A minibinder for a Verrucomicrobiota glycogen-binding domain protein

The target was an AMP-activated protein kinase glycogen-binding domain-containing protein from Verrucomicrobiota, possibly just one domain of it. The site was a patch of strands and loops, where hydrophobic side chains lay beside polar and charged ones.

Target sequence: MKWNRLRRKNMKTKGEKVYTSFELKAPSAEEVMVCGDFTEWESKARRLRRLKSGLWKATLKLPRGDHQYRFKVDGMWLNDPSCSGQIDNGLGGLNSIVTVE

The binder was a 69-residue helical minibinder that faced this patch with its second and third helices.

Starting sequence: SERERLREALRELLRRLAEVLARSGRSSEAARRMRRVIERNLRLPDDTEELRDEHAWFALIVAALERQQ

Co-folded model of the target and the binder:
């Protein structure tokens, strides 16, 4: 029964956390942090690790659904340039949106 | 050559970044960190791929700062 299988899948995966990668190509940056609803913004901001290529990366387990975030690079706020989803944060700026599926 | 064009574009972009930071009138910690990054990058890479990556990165920074002014 196709309907029941889809309902079970959706119910099973609701609330589950899924590994989600955040990446930023910033070869000359000295520090990259990701800040989002899932880090209580700056309070528990997550530091990315720089790879030899100049790519910064972190992997976080996030619940399914939409999450808002920004990068903080050497103290400066940036939206994720690889992310097409953005939303007004009500403070004169934009937040990037990742959909965890 | 493409490499030399990218080097010239990157120099101009770094010069523009320094101007934007100076015009902000702020000596915030973020501005001081960025000036140090600019100074370290005055010796431009020789590799074309690295030049593209640096240019794209600093272009994002300049655009973000200019939007905040």
């Amino acid at each position: 029964m196709k309907w029941n299988r889809l309902r079970r899948k959706n119910m099973k995966t609701k609330g589950e956390k899924v590994y989600t990668s955040f990446e930023l190509k910033a070869p000359s940056a000295e520090e990259v942090m990701v800040c989002g609803d899932f880090t209580e913004w700056e309070s528990k901001a997550r530091r990315l690790r720089r790879l030899k290529s100049g790519l910064w990366k972190a992997t976080l387990k996030l619940p399914r659904g939409d999450h808002q975030y920004r990068f903080k690079v050497d103290g400066m706020w940036l939206n994720d340039p690889s992310c097409s989803g953005q939303i007004d944060n009500g403070l004169g700026g934009l937040n990037s949106i990742v959909t965890v599926e | 050559s493409e490499r030399e064009r990218l080097r010239e574009a990157l120099r101009e972009l770094l010069r523009r970044l320094a101007e934007v930071l100076a015009r902000s009138g702020r000596s915030s910690e973020a501005a001081r960190r960025m000036r140090r990054v600019i100074e370290r990058n005055l010796r431009l890479p020789d590799d074309t791929e690295e030049l593209r990556d640096e240019h794209a990165w600093f272009a994002l920074i300049v655009a973000a700062l200019e939007r905040q002014q």

All structures and binding outcomes here were computed, not measured. Each variant added a mutation to the baseline, the best design up to that point, and was compared with it.

1. The likely effect of mutating asparagine 41 to aspartate, in the binder's second helix, was weaker predicted binding. Asn41 had made a hydrogen bond to the target's Ser28. The variant could not be placed reliably on the target, leaving its contacts uncertain, but aspartate adds a negative charge and removes a hydrogen bond donor, and either might have hurt. The starting design remained the baseline.

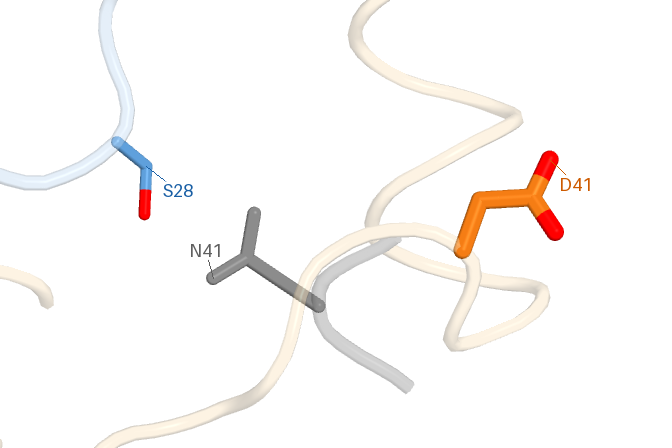
Asparagine 41 (gray) to aspartate (orange), with the target's Ser28 (blue) and the variant overlaid on the earlier design's pose. Dashes in these pictures mark polar contacts in a single prediction; some don't hold up in repeat predictions, and the text doesn't count them.

2. Changing arginine 26 to glutamine, in a binder loop, gave a variant predicted to bind more tightly than the baseline. Arg26 had no consistent partner on the target, whereas Gln26 rested against the target's Met76. A shorter, neutral side chain may have been easier to settle beside that hydrophobic residue. The mutation was carried forward.

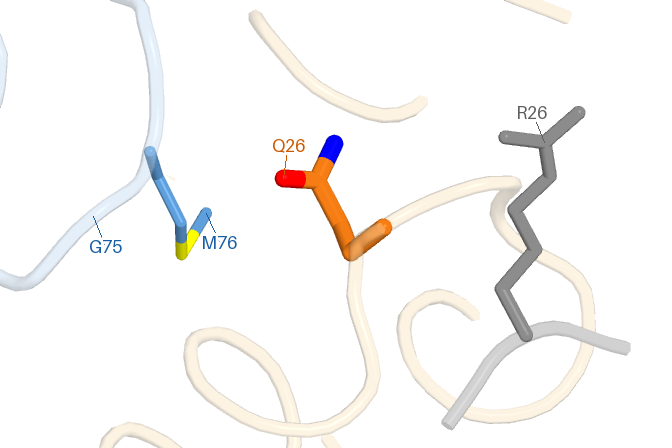
Arginine 26 to glutamine, with the target's Gly75 and Met76 and the old binder overlaid on the new pose.

3. The arginine 67 to valine mutant, altered near the end of the third helix, looked like a step backward in the predictions. Arg67 had only grazed the target's Asn79, and Val67 made no lasting contact. Losing so light a touch explained little, though valine's low preference for helices may have contributed. Arg67 stayed.

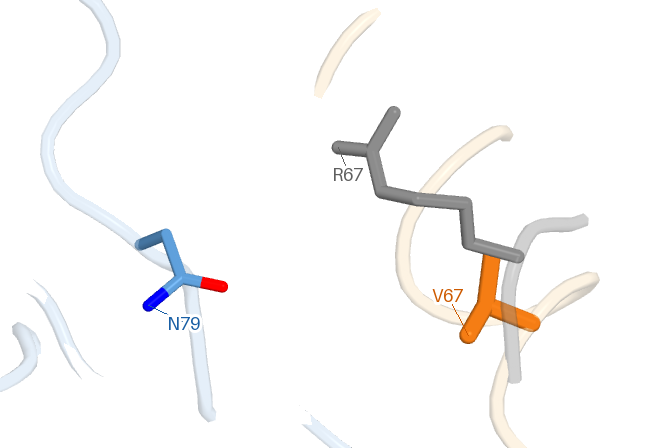
Arginine 67 to valine, shown with the target's Asn79.

4. As for arginine 67 to glutamate, the binder ended up with worse predicted binding. Glu67 also failed to engage the target's Asn79, and the binder's Met34 lost its contact with the target's Met76. Glutamate suits helices, so helix preference could not explain both results here. Arginine's reach or positive charge may have helped, and it was retained.

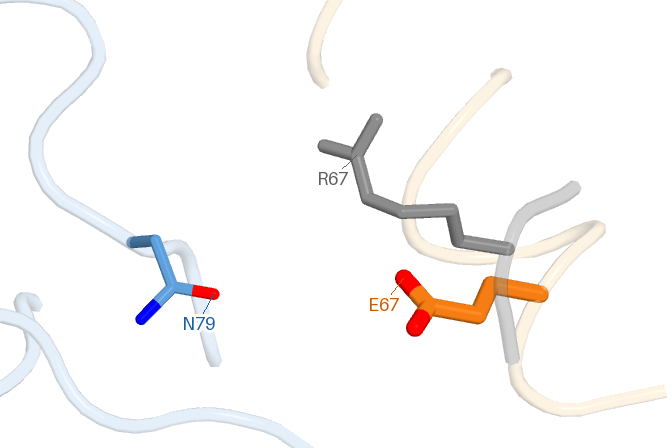
Arginine 67 to glutamate, shown with the target's Asn79.

5. Following the mutation of tryptophan 57 to isoleucine, in the third helix, the binder was expected to bind more weakly. Trp57 had spread across the target's Leu24, Ala26, Pro27, Val73 and Leu78, while Ile57 reached only Leu24 and Ala26. A smaller, branched side chain apparently could not cover the same surface as a broad ring. The baseline was unchanged.

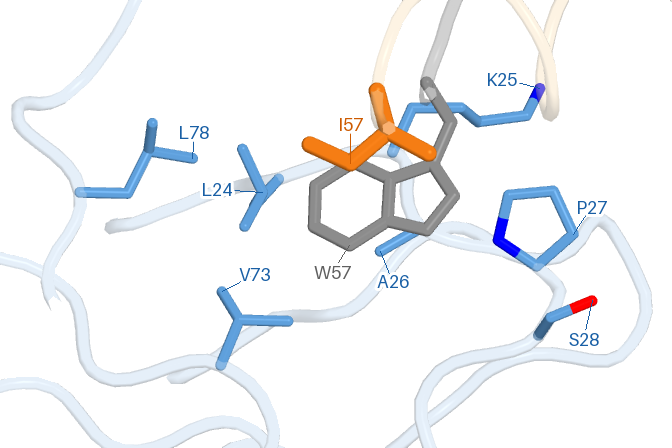
Tryptophan 57 to isoleucine, among target residues including Leu24, Ala26, Pro27, Val73 and Leu78.

6. For arginine 33 to histidine, in the second helix, the computed binding outlook was negative. Arg33 had formed a salt bridge with the target's Glu31 and leaned against its Asp74. His33 touched the target's Glu30 and hydrogen-bonded to Asp74, but the salt bridge was gone. The mostly neutral ring's new contacts seemingly did not make up the difference, and the mutation was dropped.

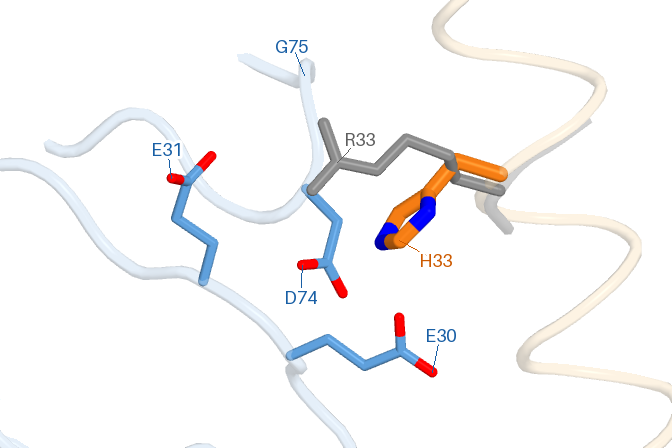
Arginine 33 to histidine, with the target's Glu30, Glu31, Asp74 and Gly75.

7. The effect of leucine 60 to serine, in the third helix, was predicted to be weaker binding. Leu60 had sat against the target's Pro81, and Ser60 had no stable contact. Serine was probably too short and polar to cover the proline's nonpolar ring. Leu60 stayed.

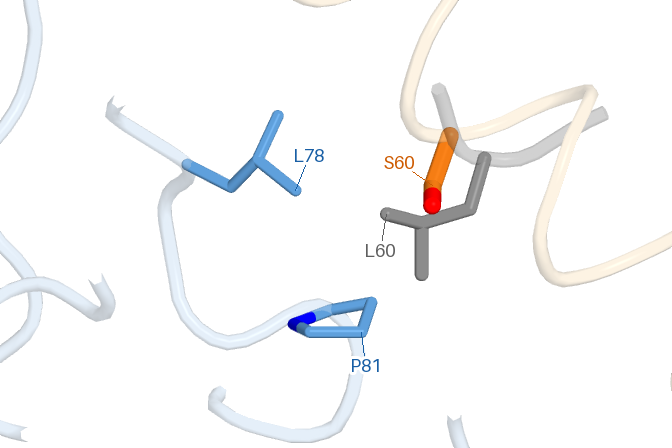
Leucine 60 to serine, with the target's Leu78 and Pro81.

8. Changing alanine 30 to glycine, in the second helix, left modelled binding looser than the baseline's. Ala30 had fitted against the target's Gly75, whereas Gly30 merely brushed its Asp74. The salt bridge from the binder's Arg36 to the target's Glu30 also disappeared. Removing the methyl group may have both spoiled a close fit and loosened the helix. Ala30 was kept.

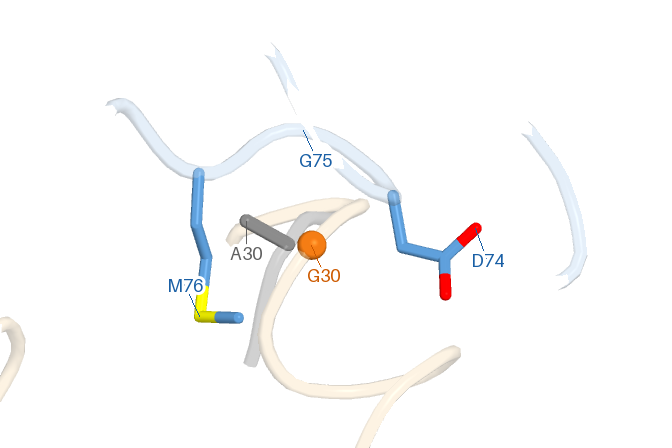
Alanine 30 to glycine, with the target's Asp74, Gly75 and Met76.

9. The aspartate 53 to leucine mutant, altered in the third helix, looked like a large step backward in predicted binding. Asp53 had lain against the target's Lys25 and formed a salt bridge with it. No dependable binding arrangement emerged for the variant, but leucine cannot pair with a positive charge, which was a plausible cause. The mutation was discarded.

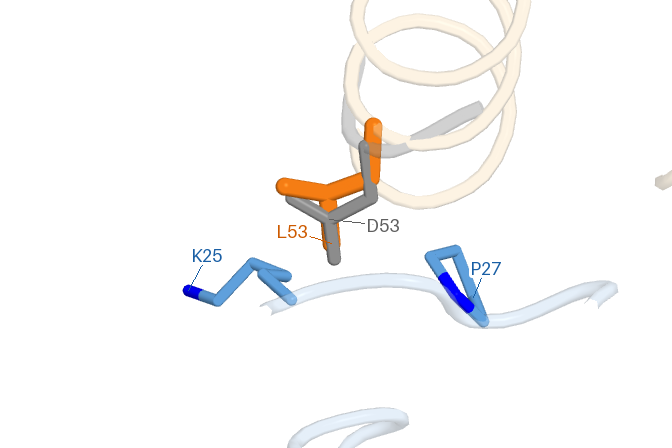
Aspartate 53 to leucine, with the target's Lys25 and Pro27.

10. As for alanine 64 to glutamine, also in the third helix, the binder ended up with better predicted binding. Ala64 had scarcely reached the target's Leu78. Gln64 lay against both Leu78 and the neighboring Asn79, and hydrogen-bonded to the backbone of Asn79. The longer side chain appeared to span a gap that alanine had left open. This variant became the baseline.

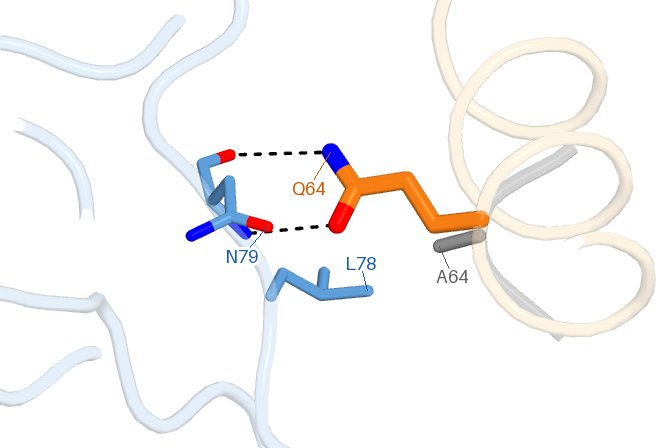
Alanine 64 to glutamine, with the target's Leu78 and Asn79.

11. Following the mutation of tryptophan 57 to tyrosine, the binder was expected to bind more strongly. Tyr57 kept the contacts with the target's Ala26, Pro27 and Val73, gave up Leu24 and Leu78, and added Ser28. The binder's Val37 also gained contact with the target's Ser28 and Glu30. Unlike isoleucine, tyrosine preserved a flat aromatic face, and its smaller ring may have let the second helix settle closer. It was carried forward.

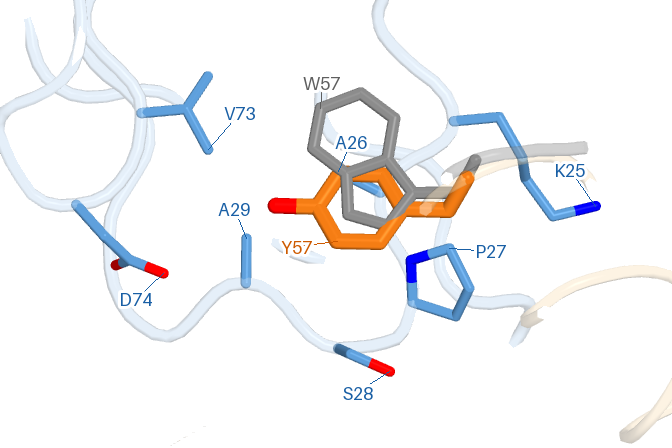
Tryptophan 57 to tyrosine, among target residues including Ala26, Pro27, Ser28 and Val73.

12. For asparagine 41 to aspartate, now made on the updated baseline, the computed binding outlook was negative. The hydrogen bond to the target's Ser28 vanished, and Asp41 found no regular partner. The binder's Gln68 also lost a hydrogen bond to the backbone of the target's Trp77. Both attempts suggested that a neutral amide suited the target's acidic loop around Ser28 better than another negative charge. Asn41 stayed.

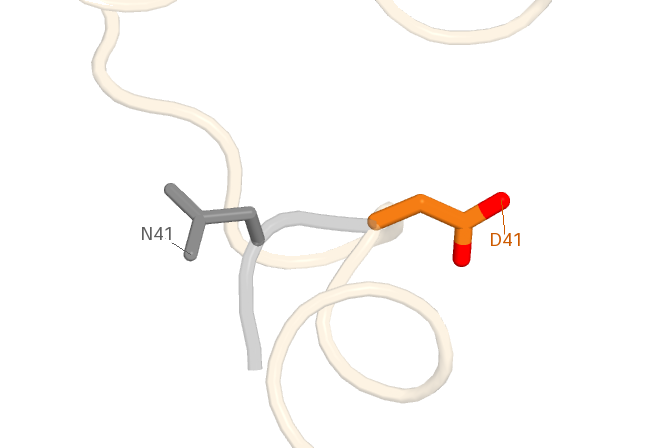
Asparagine 41 to aspartate, with the old binder overlaid on the new pose and no target residue near enough to draw.

13. The likely effect of glutamate 12 to arginine, in the first helix, was that predicted binding got neither stronger nor weaker. Neither side chain engaged the target consistently, which may be why the charge reversal was tolerated. Elsewhere, the binder's Gln64 lost its hold on the target's Asn79, and the binder's Gln68 lost its hydrogen bond to the target's Trp77. The contacts did not explain why these losses carried no evident cost. The baseline stood.

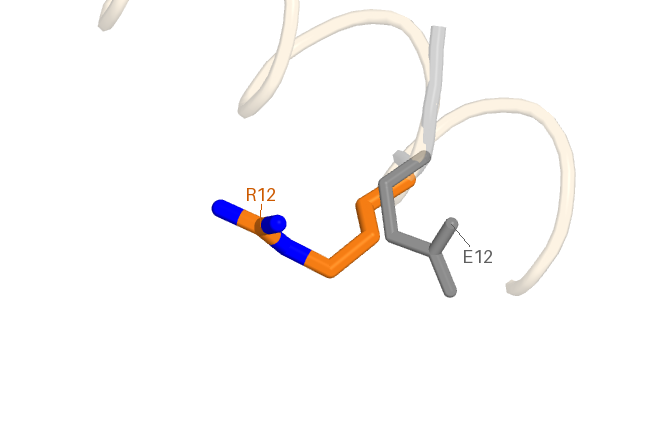
Glutamate 12 to arginine, with no target residue near enough to draw.

14. Changing valine 37 to isoleucine, in the second helix, made modelled binding tighter than the baseline's. Val37 had touched the target's Ser28 and Glu30, while Ile37 touched Glu30 and Asp74. The extra carbon may have better filled the space between those target loops. The gain came even though the binder's Gln64 stopped resting against the target's Asn79 and the binder's Gln68 lost its hydrogen bond to the target's Trp77. Ile37 joined the baseline.

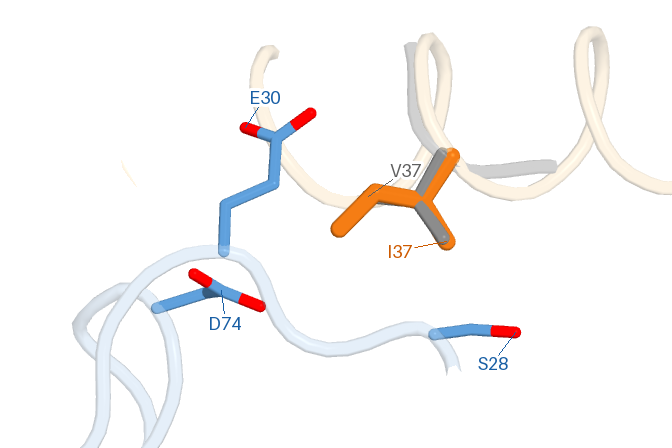
Valine 37 to isoleucine, with the target's Ser28, Glu30 and Asp74.

15. The arginine 36 to lysine mutant, altered in the second helix, looked like a wash in the predictions. Arg36 had formed a salt bridge with the target's Glu30, but Lys36 held no persistent contact, and the binder's Ile61 lost touch with the target's Leu78. Keeping a positive charge nearby may have sufficed, since the binder's Arg40 also paired with Glu30 in the baseline. Arg36 remained.

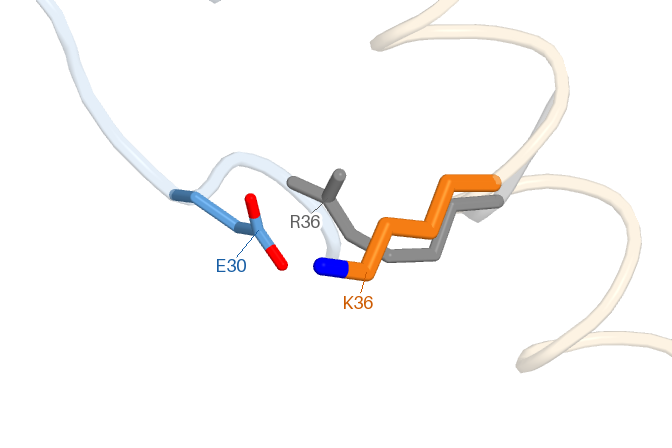
Arginine 36 to lysine, shown with the target's Glu30.

16. As for arginine 33 to asparagine, the binder was predicted to bind about as well as before. Salt bridges with the target's Glu31 and Asp74 gave way to a hydrogen bond to the backbone of Asp74. The binder's Gln64 regained contact with the target's Asn79, while the binder's Ile61 parted from the target's Leu78. The new contacts may have compensated where histidine's had not, so charge alone did not explain this position. The mutation was not adopted.

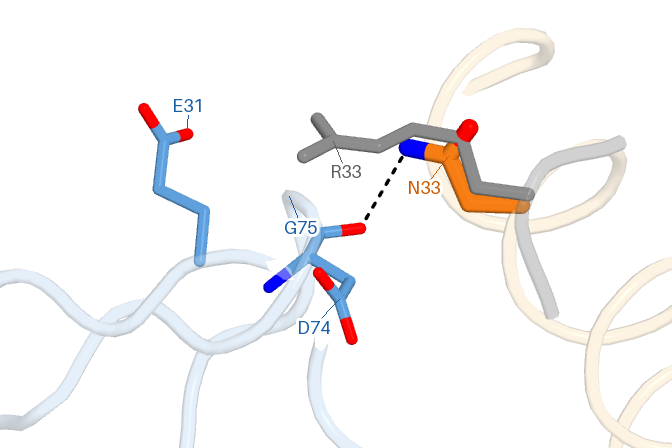
Arginine 33 to asparagine, with the target's Glu31, Asp74 and Gly75.

17. Following the mutation of leucine 60 to glutamine, the binder was expected to bind about as strongly as before. Leu60 had covered the target's Leu78 and Pro81, and Gln60 kept only Pro81. The binder's Gln64 picked up the target's Asn79, while the binder's Tyr57 lost the target's Val73. Set beside the serine result, this suggested that reaching Pro81 mattered more than being strictly hydrophobic. Leu60 was retained.

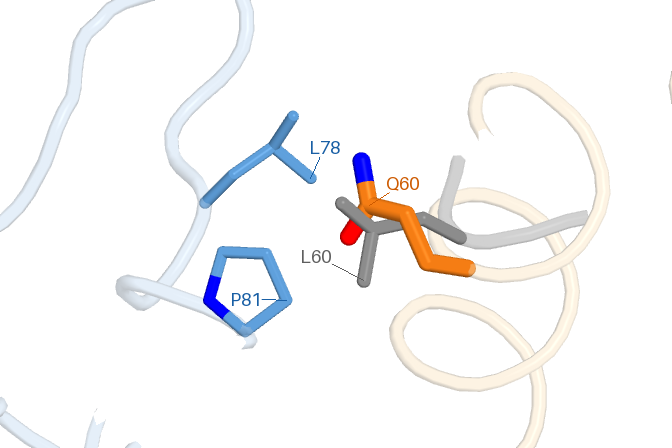
Leucine 60 to glutamine, with the target's Leu78 and Pro81.

The best design was variant 14, which combined arginine 26 to glutamine, valine 37 to isoleucine, tryptophan 57 to tyrosine and alanine 64 to glutamine. It was predicted to bind far better than the start, and its interface was modelled with confidence.

Final sequence: SERERLREALRELLRRLAEVLARSGQSSEAARRMRRIIERNLRLPDDTEELRDEHAYFALIVAQLERQQ

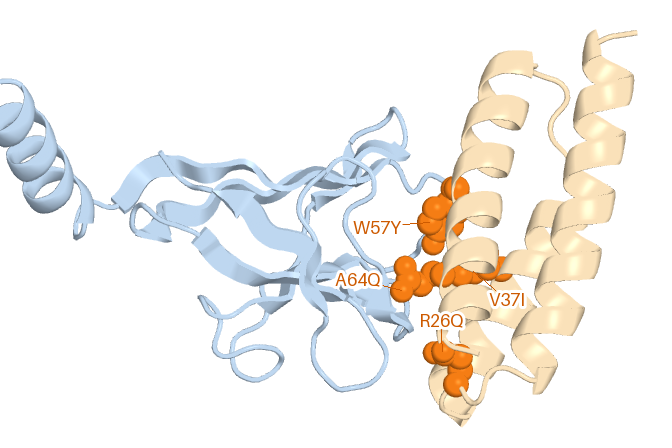
The whole final complex, with the target in pale blue, the binder in pale orange and the side chains that differ from the start as orange spheres.

Along the binder's third helix, the predictions favored aspartate at 53 to pair with the target's Lys25, and an aromatic ring at 57, preferably tyrosine, over the target's Ala26, Pro27 and Val73. They also favored enough length at 60 to reach the target's Pro81, and glutamine at 64 against its Leu78. The target's Met76 was covered by the binder's neutral Gln26, along with Met34 and Ile61, which were never varied.

Along the second helix, the predictions favored alanine at 30 against the target's Gly75, isoleucine at 37 between its Glu30 and Asp74, and asparagine at 41 for its Ser28. The binder's Arg33, Arg36 and Arg40 complemented the acidic loops, although asparagine at 33 and lysine at 36 were each tolerated.

The predictions argued most strongly against leucine at binder position 53. They also disfavored aspartate at 41, glycine at 30, histidine at 33, isoleucine at 57, serine at 60, and valine or glutamate in place of the binder's Arg67.